Mutating a nanobody against a nucleotidyl transferase domain protein

The starting design was a nanobody (VHH) modelled against a polymerase nucleotidyl transferase domain-containing protein from Adonisia turfae CCMR0082. All structures and binding effects described here are model predictions, and experiments might show something different.

Target sequence: MSTLEYLRQEKRDEILALAEKHGISNVRIFGSVAREKDTPDSDVDFLINLQEGHGLFDWIHFKQDLEELLNLDIDVWPESNLKPYILPGILADAQPL

Starting nanobody: QVKLEESGGGLVQAGGSLRLSCAASERLSSKDLVAWFRQAPGAEREFVAVIKWSGSFSYYADSVKGRFTISRDNAKVTVYLQMNNLKREDTAVYFCAVDRGGGGMFDEQDFEYWGQGTQVTVSS

Predicted structure:
Amino acid sequence: MSTLEYLRQEKRDEILALAEKHGISNVRIFGSVAREKDTPDSDVDFLINLQEGHGLFDWIHFKQDLEELLNLDIDVWPESNLKPYILPGILADAQPL
Amino acid sequence: QVKLEESGGGLVQAGGSLRLSCAASERLSSKDLVAWFRQAPGAEREFVAVIKWSGSFSYYADSVKGRFTISRDNAKVTVYLQMNNLKREDTAVYFCAVDRGGGGMFDEQDFEYWGQGTQVTVSS
Repeated sequence: MSTLEYLRQEKRDEILALAEKHGISNVRIFGSVAREKDTPDSDVDFLINLQEGHGLFDWIHFKQDLEELLNLDIDVWPESNLKPYILPGILADAQPL
Repeated sequence: QVKLEESGGGLVQAGGSLRLSCAASERLSSKDLVAWFRQAPGAEREFVAVIKWSGSFSYYADSVKGRFTISRDNAKVTVYLQMNNLKREDTAVYFCAVDRGGGGMFDEQDFEYWGQGTQVTVSS
């Protein structure tokens, strides 16, 4: 089972529950995991939206909860914080959970 | 303080190739972004390519996609830009830059560390 399949099939509901807990929506995966070119040592890149009234602490706690849930190297990227020079590429690459 | 040293620039005929190198003075974190930017005379500096140090993604400006490849050597703490099928519009000073922290981080998303630049000149 690929990491992408594992996230989408085995852990999807739990990931979405954690997202809702922290005011996070539109959970997407990008990078090597989304392209299914990852290795066992690869990190998982999540692209997310922060709902109104949520900020720094919310996505940091989400990242921490995901690491605990998944036992994977997790990086969380709020869309609003992404640099203009990389955002278009990430959006084209991103796949919904 | 990260110091960056670019090399590999020079004069090349259109259609030719060059490989730029960017050596960092200290280890980089898996979350760090390393990018190449370029600036032609009288123009604004523009983005060329970026790689996440973990290797999880690389992205390119549309103008270089398919011709340029960014890569890294973790042991040498070095980023490369392989430039193929060079065109006159690729003539510029190329800068390597590091952004500590990457996406999902605070205001540290701006590139904080820059190399001195290396000149690439493409002749017709």

Residues are numbered sequentially along each chain, not by an antibody scheme.

At the start, the nanobody met the target mainly through CDR2. Its Lys52 formed salt bridges with an acidic cluster on the target (Asp43, Asp45 and Asp75) and lay against target Trp77. Binder Ser54 hydrogen-bonded to target Asp43, and binder Ser56 to target Ser32, Arg35 and Asp45. Binder Phe57 rested on target Phe30, Asp45 and Trp77, while binder Tyr59 lay along a target helix at Gly89, Ile90 and Asp93, hydrogen-bonding to the aspartate.

In CDR1, Leu33 touched target Trp77, and Lys31 touched target Asp75 while sitting near the like charge of target Lys63. Framework Phe47 met target Tyr85, and Met105 in CDR3 met target Trp59. Each mutant was made from, and compared with, the best design so far, called the working design.

1. F57Y, in CDR2, was disfavored by the calculation. The tyrosine lay against target Phe30, Asp45 and Trp77 just as the phenylalanine had, so the contacts did not explain the loss. The added hydroxyl may have been costly to accommodate among the target's aromatic rings. The starting design was kept.

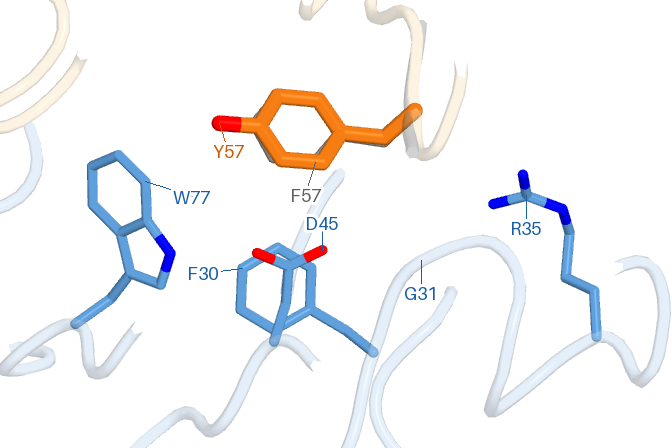
F57Y with target Phe30, Arg35, Asp45 and Trp77, showing the old side chain in gray, the new one in orange and the target's residues in blue. In every panel, a dashed line is a polar contact in that particular model; the text counts only contacts that most of the models share.

2. With F106L, in CDR3, the predicted effect was neutral. The phenylalanine had made no consistent contact with the target, and the leucine only grazed target Asn81 and Lys83. There was apparently little to gain or lose in this pose, and the mutation was not carried forward.

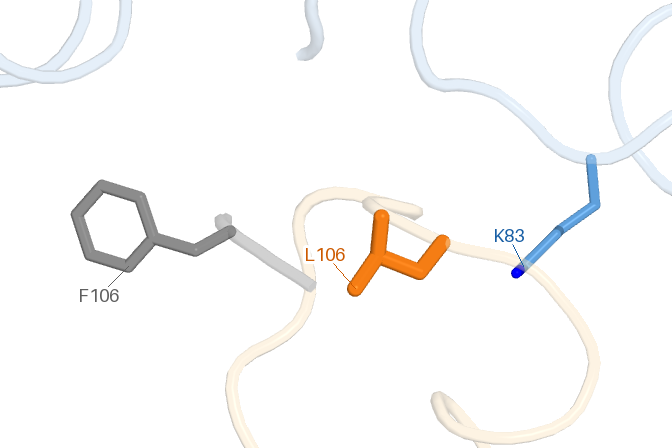
F106L beside target Lys83, with the old binder superimposed on the new pose.

3. K52E/G104E was much less likely to bind, by the model. Binder Lys52 had paired with the target's acidic cluster, while Gly104 had only brushed target Trp77; the mutant could not be placed reliably at all. A glutamate facing aspartates would replace attraction with repulsion, a plausible cause, although the two mutations were not separated.

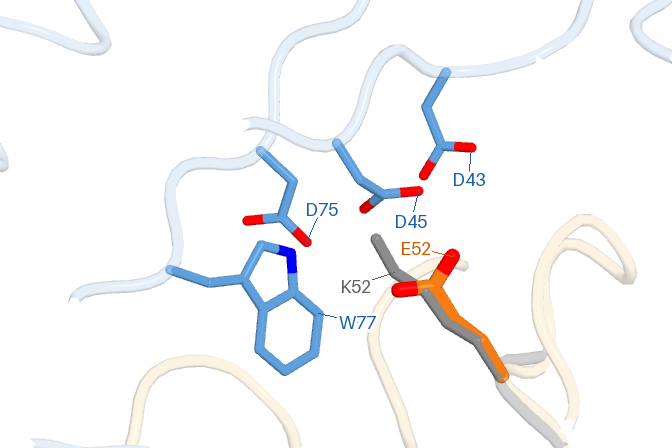
K52E among target Asp43, Asp45, Asp75 and Trp77, with the mutant superimposed on the earlier pose.

4. G104L/M105V, in CDR3, was expected to be a stronger binder and became the working design. Where the glycine had offered almost nothing, Leu104 nestled against target Pro78, Asn81 and Leu82. Val105 gave up the methionine's contact with target Trp59, instead leaning on target Lys83 and forming a backbone-to-backbone hydrogen bond with target Asn81. Binder Gly103 gained a similar bond with target Lys83, binder Phe37 and Asp99 engaged target Tyr85, and binder Lys31 was no longer near target Lys63. Together, the mutations seemed to seat CDR3 along the target loop from Asn81 to Tyr85, combining nonpolar contact with main-chain pairing.

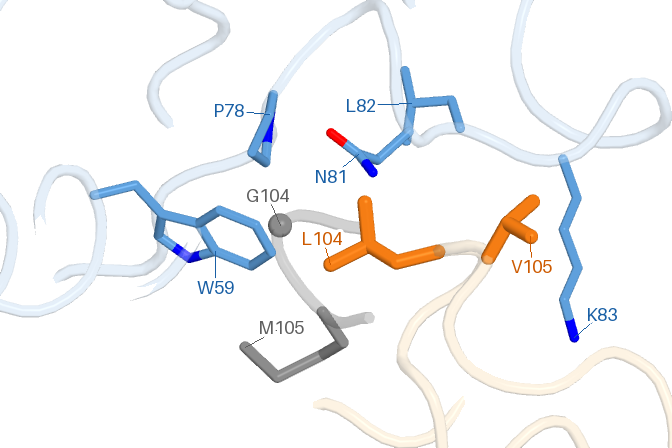
G104L/M105V with target Trp59, Pro78, Asn81, Leu82 and Lys83, the old binder overlaid on the new pose.

5. L104G/V105Y was expected to hurt badly. Both positions were left with only glancing contacts, Gly104 near target Trp77, Asn81 and Leu82, and Tyr105 near target Leu56, Trp59 and Asn81. The main-chain bonds to target Asn81 and Lys83 disappeared, along with the bond from binder Asp99 to target Tyr85. Binder Lys31 gained a salt bridge with target Asp75 but again approached target Lys63. A large ring at 105 apparently could not replace the fit of the leucine and valine pair.

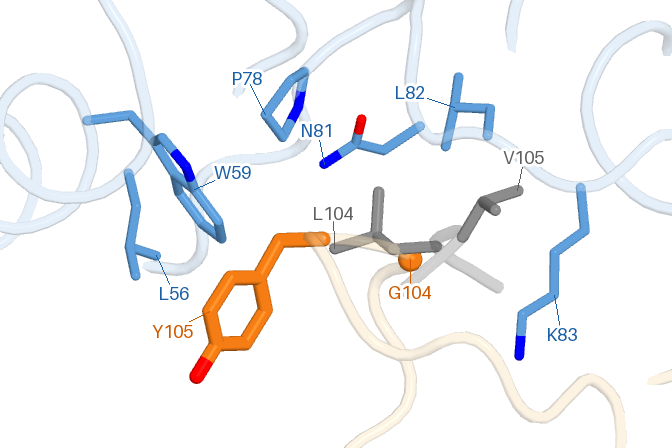
L104G/V105Y with target Leu56, Trp59, Pro78, Asn81, Leu82 and Lys83.

6. The calculation strongly disfavored S54D/F57L and gave it no dependable pose. Binder Ser54 had hydrogen-bonded to target Asp43, which an aspartate would probably repel. Leucine at 57 also lacked the flat ring that had rested on target Phe30 and Trp77. Either change, or both, could have been responsible.

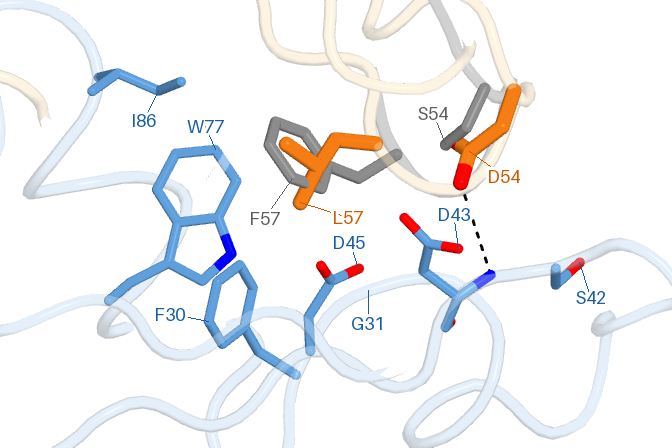
S54D/F57L with target Phe30, Asp43, Asp45, Trp77 and Ile86.

7. For K52H/Y59D, the predicted effect was strongly negative, and the binding geometry became uncertain. Histidine is shorter than lysine and mostly uncharged, making it a doubtful partner for the acidic cluster. Aspartate at 59 removed a ring that had covered target Ile86, Gly89 and Ile90, and would bring a negative charge toward target Asp93. The share of each mutation was unknown.

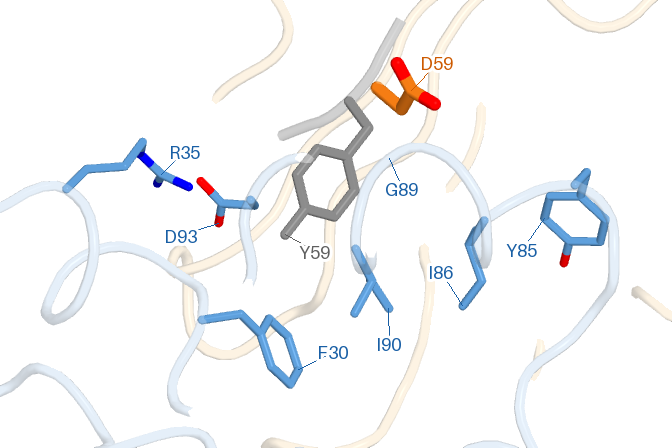
Y59D with target Tyr85, Ile86, Gly89, Ile90 and Asp93.

8. L33Y/S58L was expected to be a much weaker binder. Leu33 in CDR1 had sat against target Trp77 and Ile86, whereas Ser58 in CDR2 had no lasting target contact. The model found no convincing placement for the mutant. Crowding by the larger tyrosine was one possible cause, though this pair alone could not establish it.

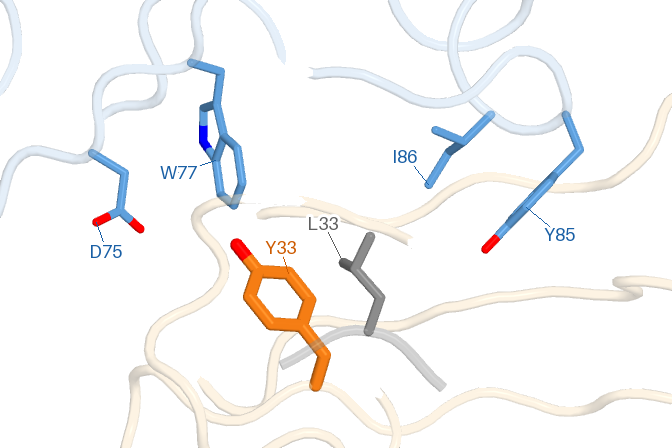
L33Y with target Asp75, Trp77, Tyr85 and Ile86.

9. F57Y, now made alongside Leu104 and Val105, was far less likely to bind, by the model. The ring kept target Phe30 but left Asp45 and Trp77 for Ile86 and Ile90, hydrogen-bonding to the Ile86 backbone. Binder Tyr59 meanwhile lost its hold on target Ile90 and Asp93. The new hydrogen bond appeared to come at the expense of a neighbor's more useful contacts.

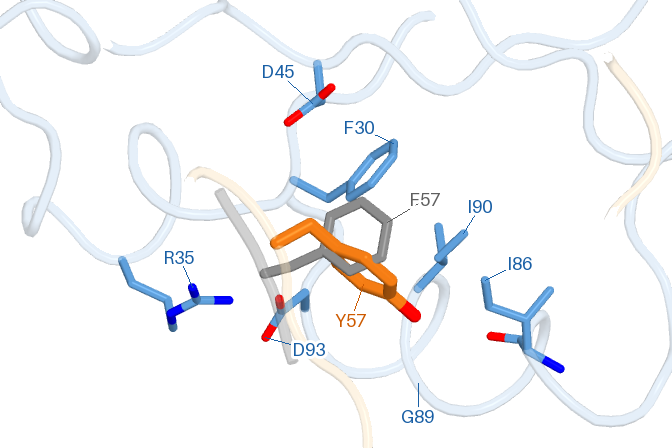
F57Y with target Phe30, Asp45, Ile86, Ile90 and Asp93.

10. S58T was favored by the calculation and joined G104L/M105V in the working design. Neither serine nor threonine held a steady contact with the target. Elsewhere, the backbone of binder Val105 gained a further hydrogen bond to target Asn81, and binder Val50 lost contact with target Tyr85. These shifts did not clearly explain the gain. Threonine's branched side chain may have steadied the backbone between binder Phe57 and Tyr59.

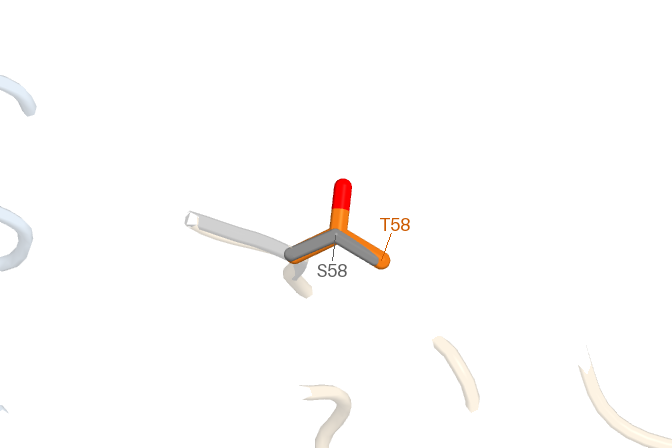
S58T, with no target residue near enough to be drawn.

11. F106L, made on this working design, had a strongly negative predicted effect. By now binder Phe106 lay against target Leu56, Trp59 and Asn81, and the leucine maintained none of those contacts. The salt bridge from binder Glu112 to target Lys83 also went, and gains such as binder Phe111 meeting target Tyr85 did not compensate. The same mutation had been neutral in mutant 2, probably because the ring had not yet found a surface to cover.

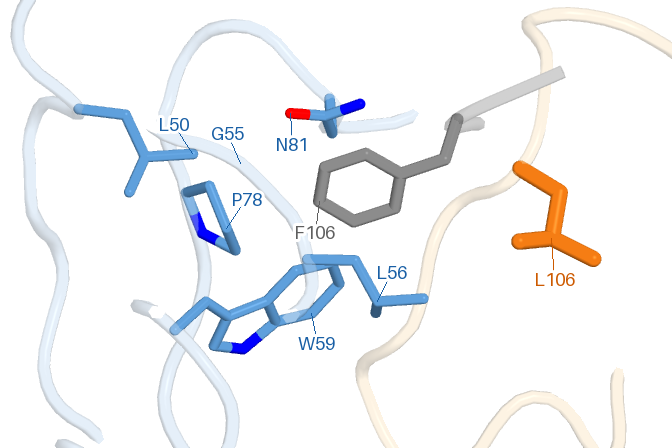
F106L with target Leu56, Trp59, Pro78 and Asn81.

12. F57Y, this time next to Thr58, was expected to hurt greatly. The phenylalanine had still been resting on target Phe30, Asp45 and Trp77, but with tyrosine no trustworthy complex emerged. Having fared poorly in three backgrounds, the hydroxyl itself seemed ill suited to this site.

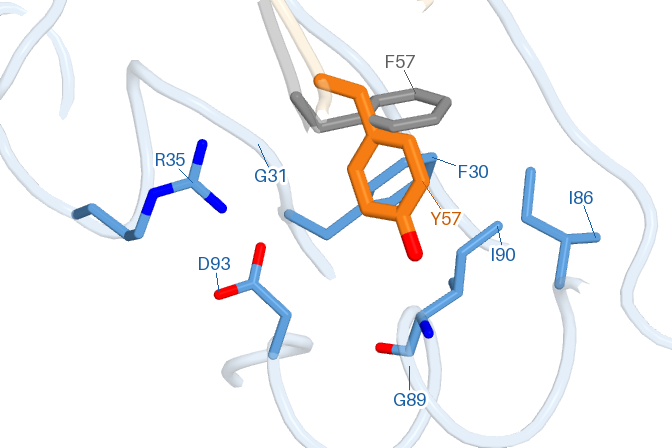
F57Y with target Phe30, Arg35, Ile86, Ile90 and Asp93.

13. A35M, in CDR1, was heavily disfavored by the calculation. Alanine had scarcely reached target Tyr85, and methionine made fuller contact with it. However, binder Phe57 moved off target Asp45 and Trp77 toward Gly89 and Ile90, and binder Tyr59 traded target Ile86 for Pro88. The extra bulk may have levered CDR2 out of position, outweighing the local gain.

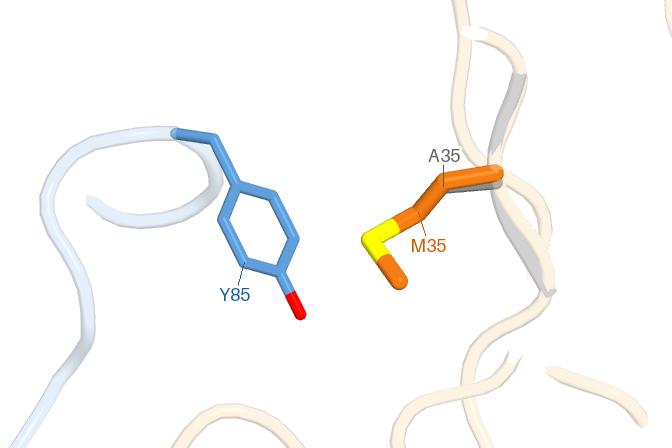
A35M beside target Tyr85.

14. K52Y made the nanobody much less likely to bind, by the model, and left its placement unresolved. A tyrosine might lie against target Trp77 as the lysine had, but it could not form salt bridges with target Asp43, Asp45 and Asp75. This single mutation showed that replacing Lys52 could be enough for a large predicted loss.

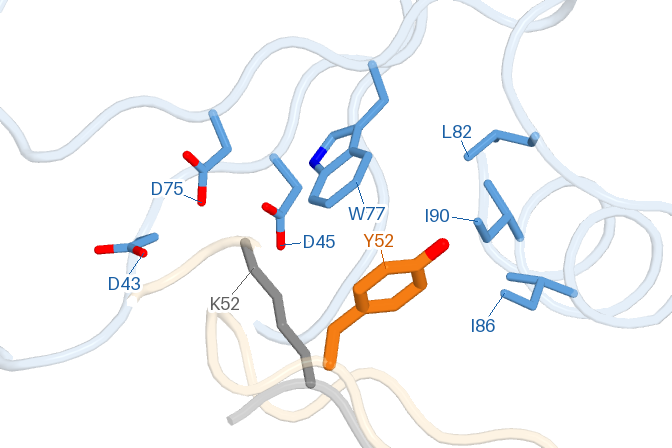
K52Y with target Asp43, Asp45, Asp75 and Trp77.

15. The predicted effect of K52R/D99S was strongly negative, with no reliable pose to inspect. Arginine kept the positive charge, but its broader tip may have fitted the acidic cluster poorly. Serine at 99 removed the carboxylate that had formed a salt bridge with target Lys83 and a hydrogen bond with target Tyr85. Whether arginine alone would be tolerated remained open.

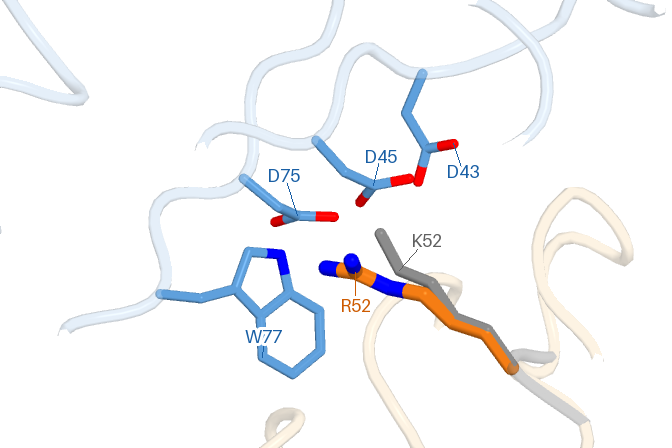
K52R among target Asp43, Asp45, Asp75 and Trp77, with the mutant overlaid on the earlier pose.

16. L33Y on its own was expected to give a far weaker binder. The leucine had fitted against target Trp77 and Ile86, and the model could not settle on a complex with tyrosine there. The mutation was therefore damaging even without the S58L of mutant 8, perhaps because the space suited a smaller, wholly nonpolar side chain.

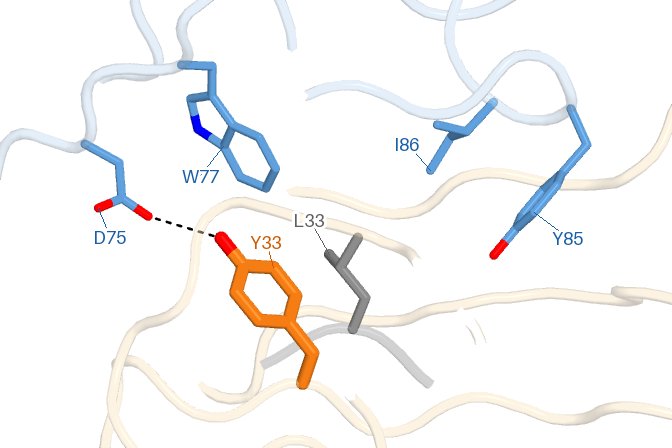
L33Y near target Asp75, Trp77, Tyr85 and Ile86.

17. S54Y was strongly disfavored by the calculation. Serine's short side chain had hydrogen-bonded to target Asp43, while the mutant had no well-defined pose. Tyrosine also carries a hydroxyl, but at the far end of a bulky ring. Taken with mutant 6, this suggested that position 54 needed something small and uncharged.

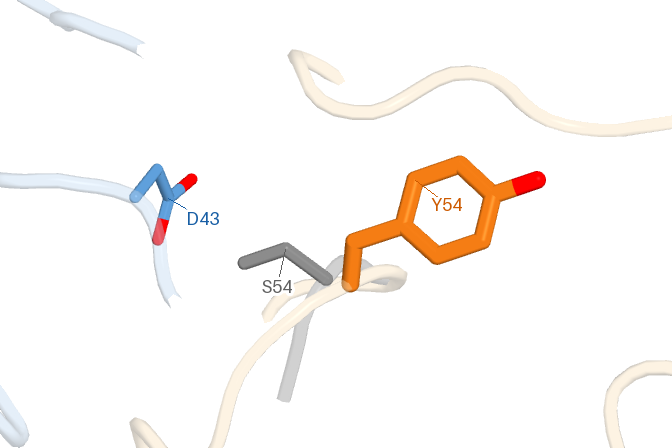
S54Y beside target Asp43, with the mutant placed on the earlier pose.

18. G103E, in CDR3, was expected to hurt severely. The glycine's main-chain bond with target Lys83 was lost, and the glutamate merely skimmed target Trp59. Binder Leu33 and Tyr59 also parted from target Ile86, and binder Asp99 lost its bond to target Tyr85. Glycine may have allowed a backbone shape or close approach that glutamate could not.

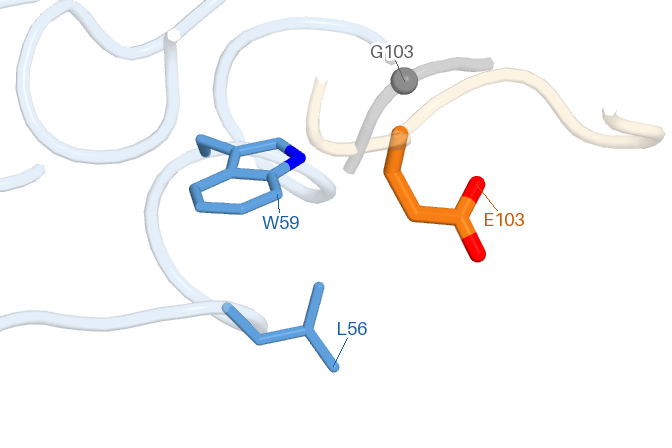
G103E with target Leu56 and Trp59, the old binder superimposed on the new pose.

19. F57M was much less likely to bind, by the model. Methionine still touched target Phe30 and Trp77, but exchanged target Asp45 for Ile90. Being hydrophobic was apparently not enough. Along with the tyrosine and leucine mutants, this pointed to a preference for a flat ring without a polar tip.

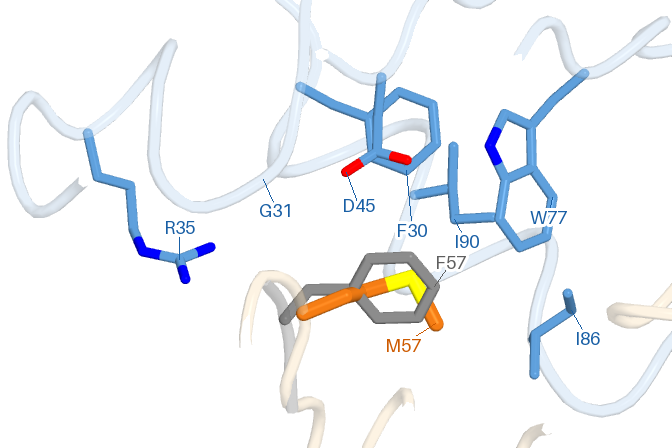
F57M with target Phe30, Asp45, Trp77 and Ile90.

The best design overall was mutant 10, carrying S58T/G104L/M105V. It was expected to be a much stronger binder than the starting nanobody, and its interface was modelled with confidence.

Final nanobody: QVKLEESGGGLVQAGGSLRLSCAASERLSSKDLVAWFRQAPGAEREFVAVIKWSGSFTYYADSVKGRFTISRDNAKVTVYLQMNNLKREDTAVYFCAVDRGGGLVFDEQDFEYWGQGTQVTVSS

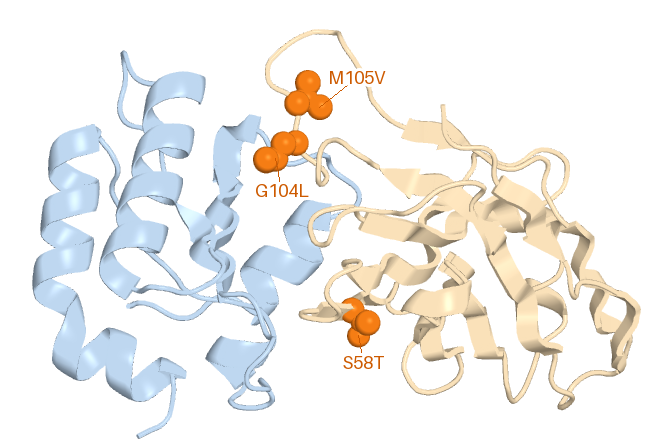
The whole final complex, with the target in pale blue, the binder in pale orange and the side chains changed by S58T/G104L/M105V as orange spheres.

Against this target, the predictions favored a binder that engaged the acidic cluster, the hydrophobic surface around Trp77 and the loop from Asn81 to Tyr85 together. For the cluster, they favored lysine at binder position 52, supported by small hydrogen-bonding serines at 54 and 56. For the hydrophobic surface, they favored leucine at 33 and phenylalanine at 57, with tyrosine at 59 reaching along the helix to target Asp93. Threonine was preferred to serine at 58, despite making no steady contact.

Along the target loop, the favored CDR3 had glycine at 103, leucine at 104 and valine at 105, pairing its backbone with target Asn81 and Lys83. In that arrangement, binder Phe106 covered target Leu56 and Trp59, binder Asp99 and Glu112 answered the charge of target Lys83, and framework Phe37 and Phe47 met target Tyr85.

The predictions argued against adding bulk at binder positions 33, 35 or 54, replacing Lys52, Phe57 or Gly103, and shrinking Phe106 once it was engaged. Acidic side chains facing the target's aspartates were also disfavored, although they were tried only in double mutants.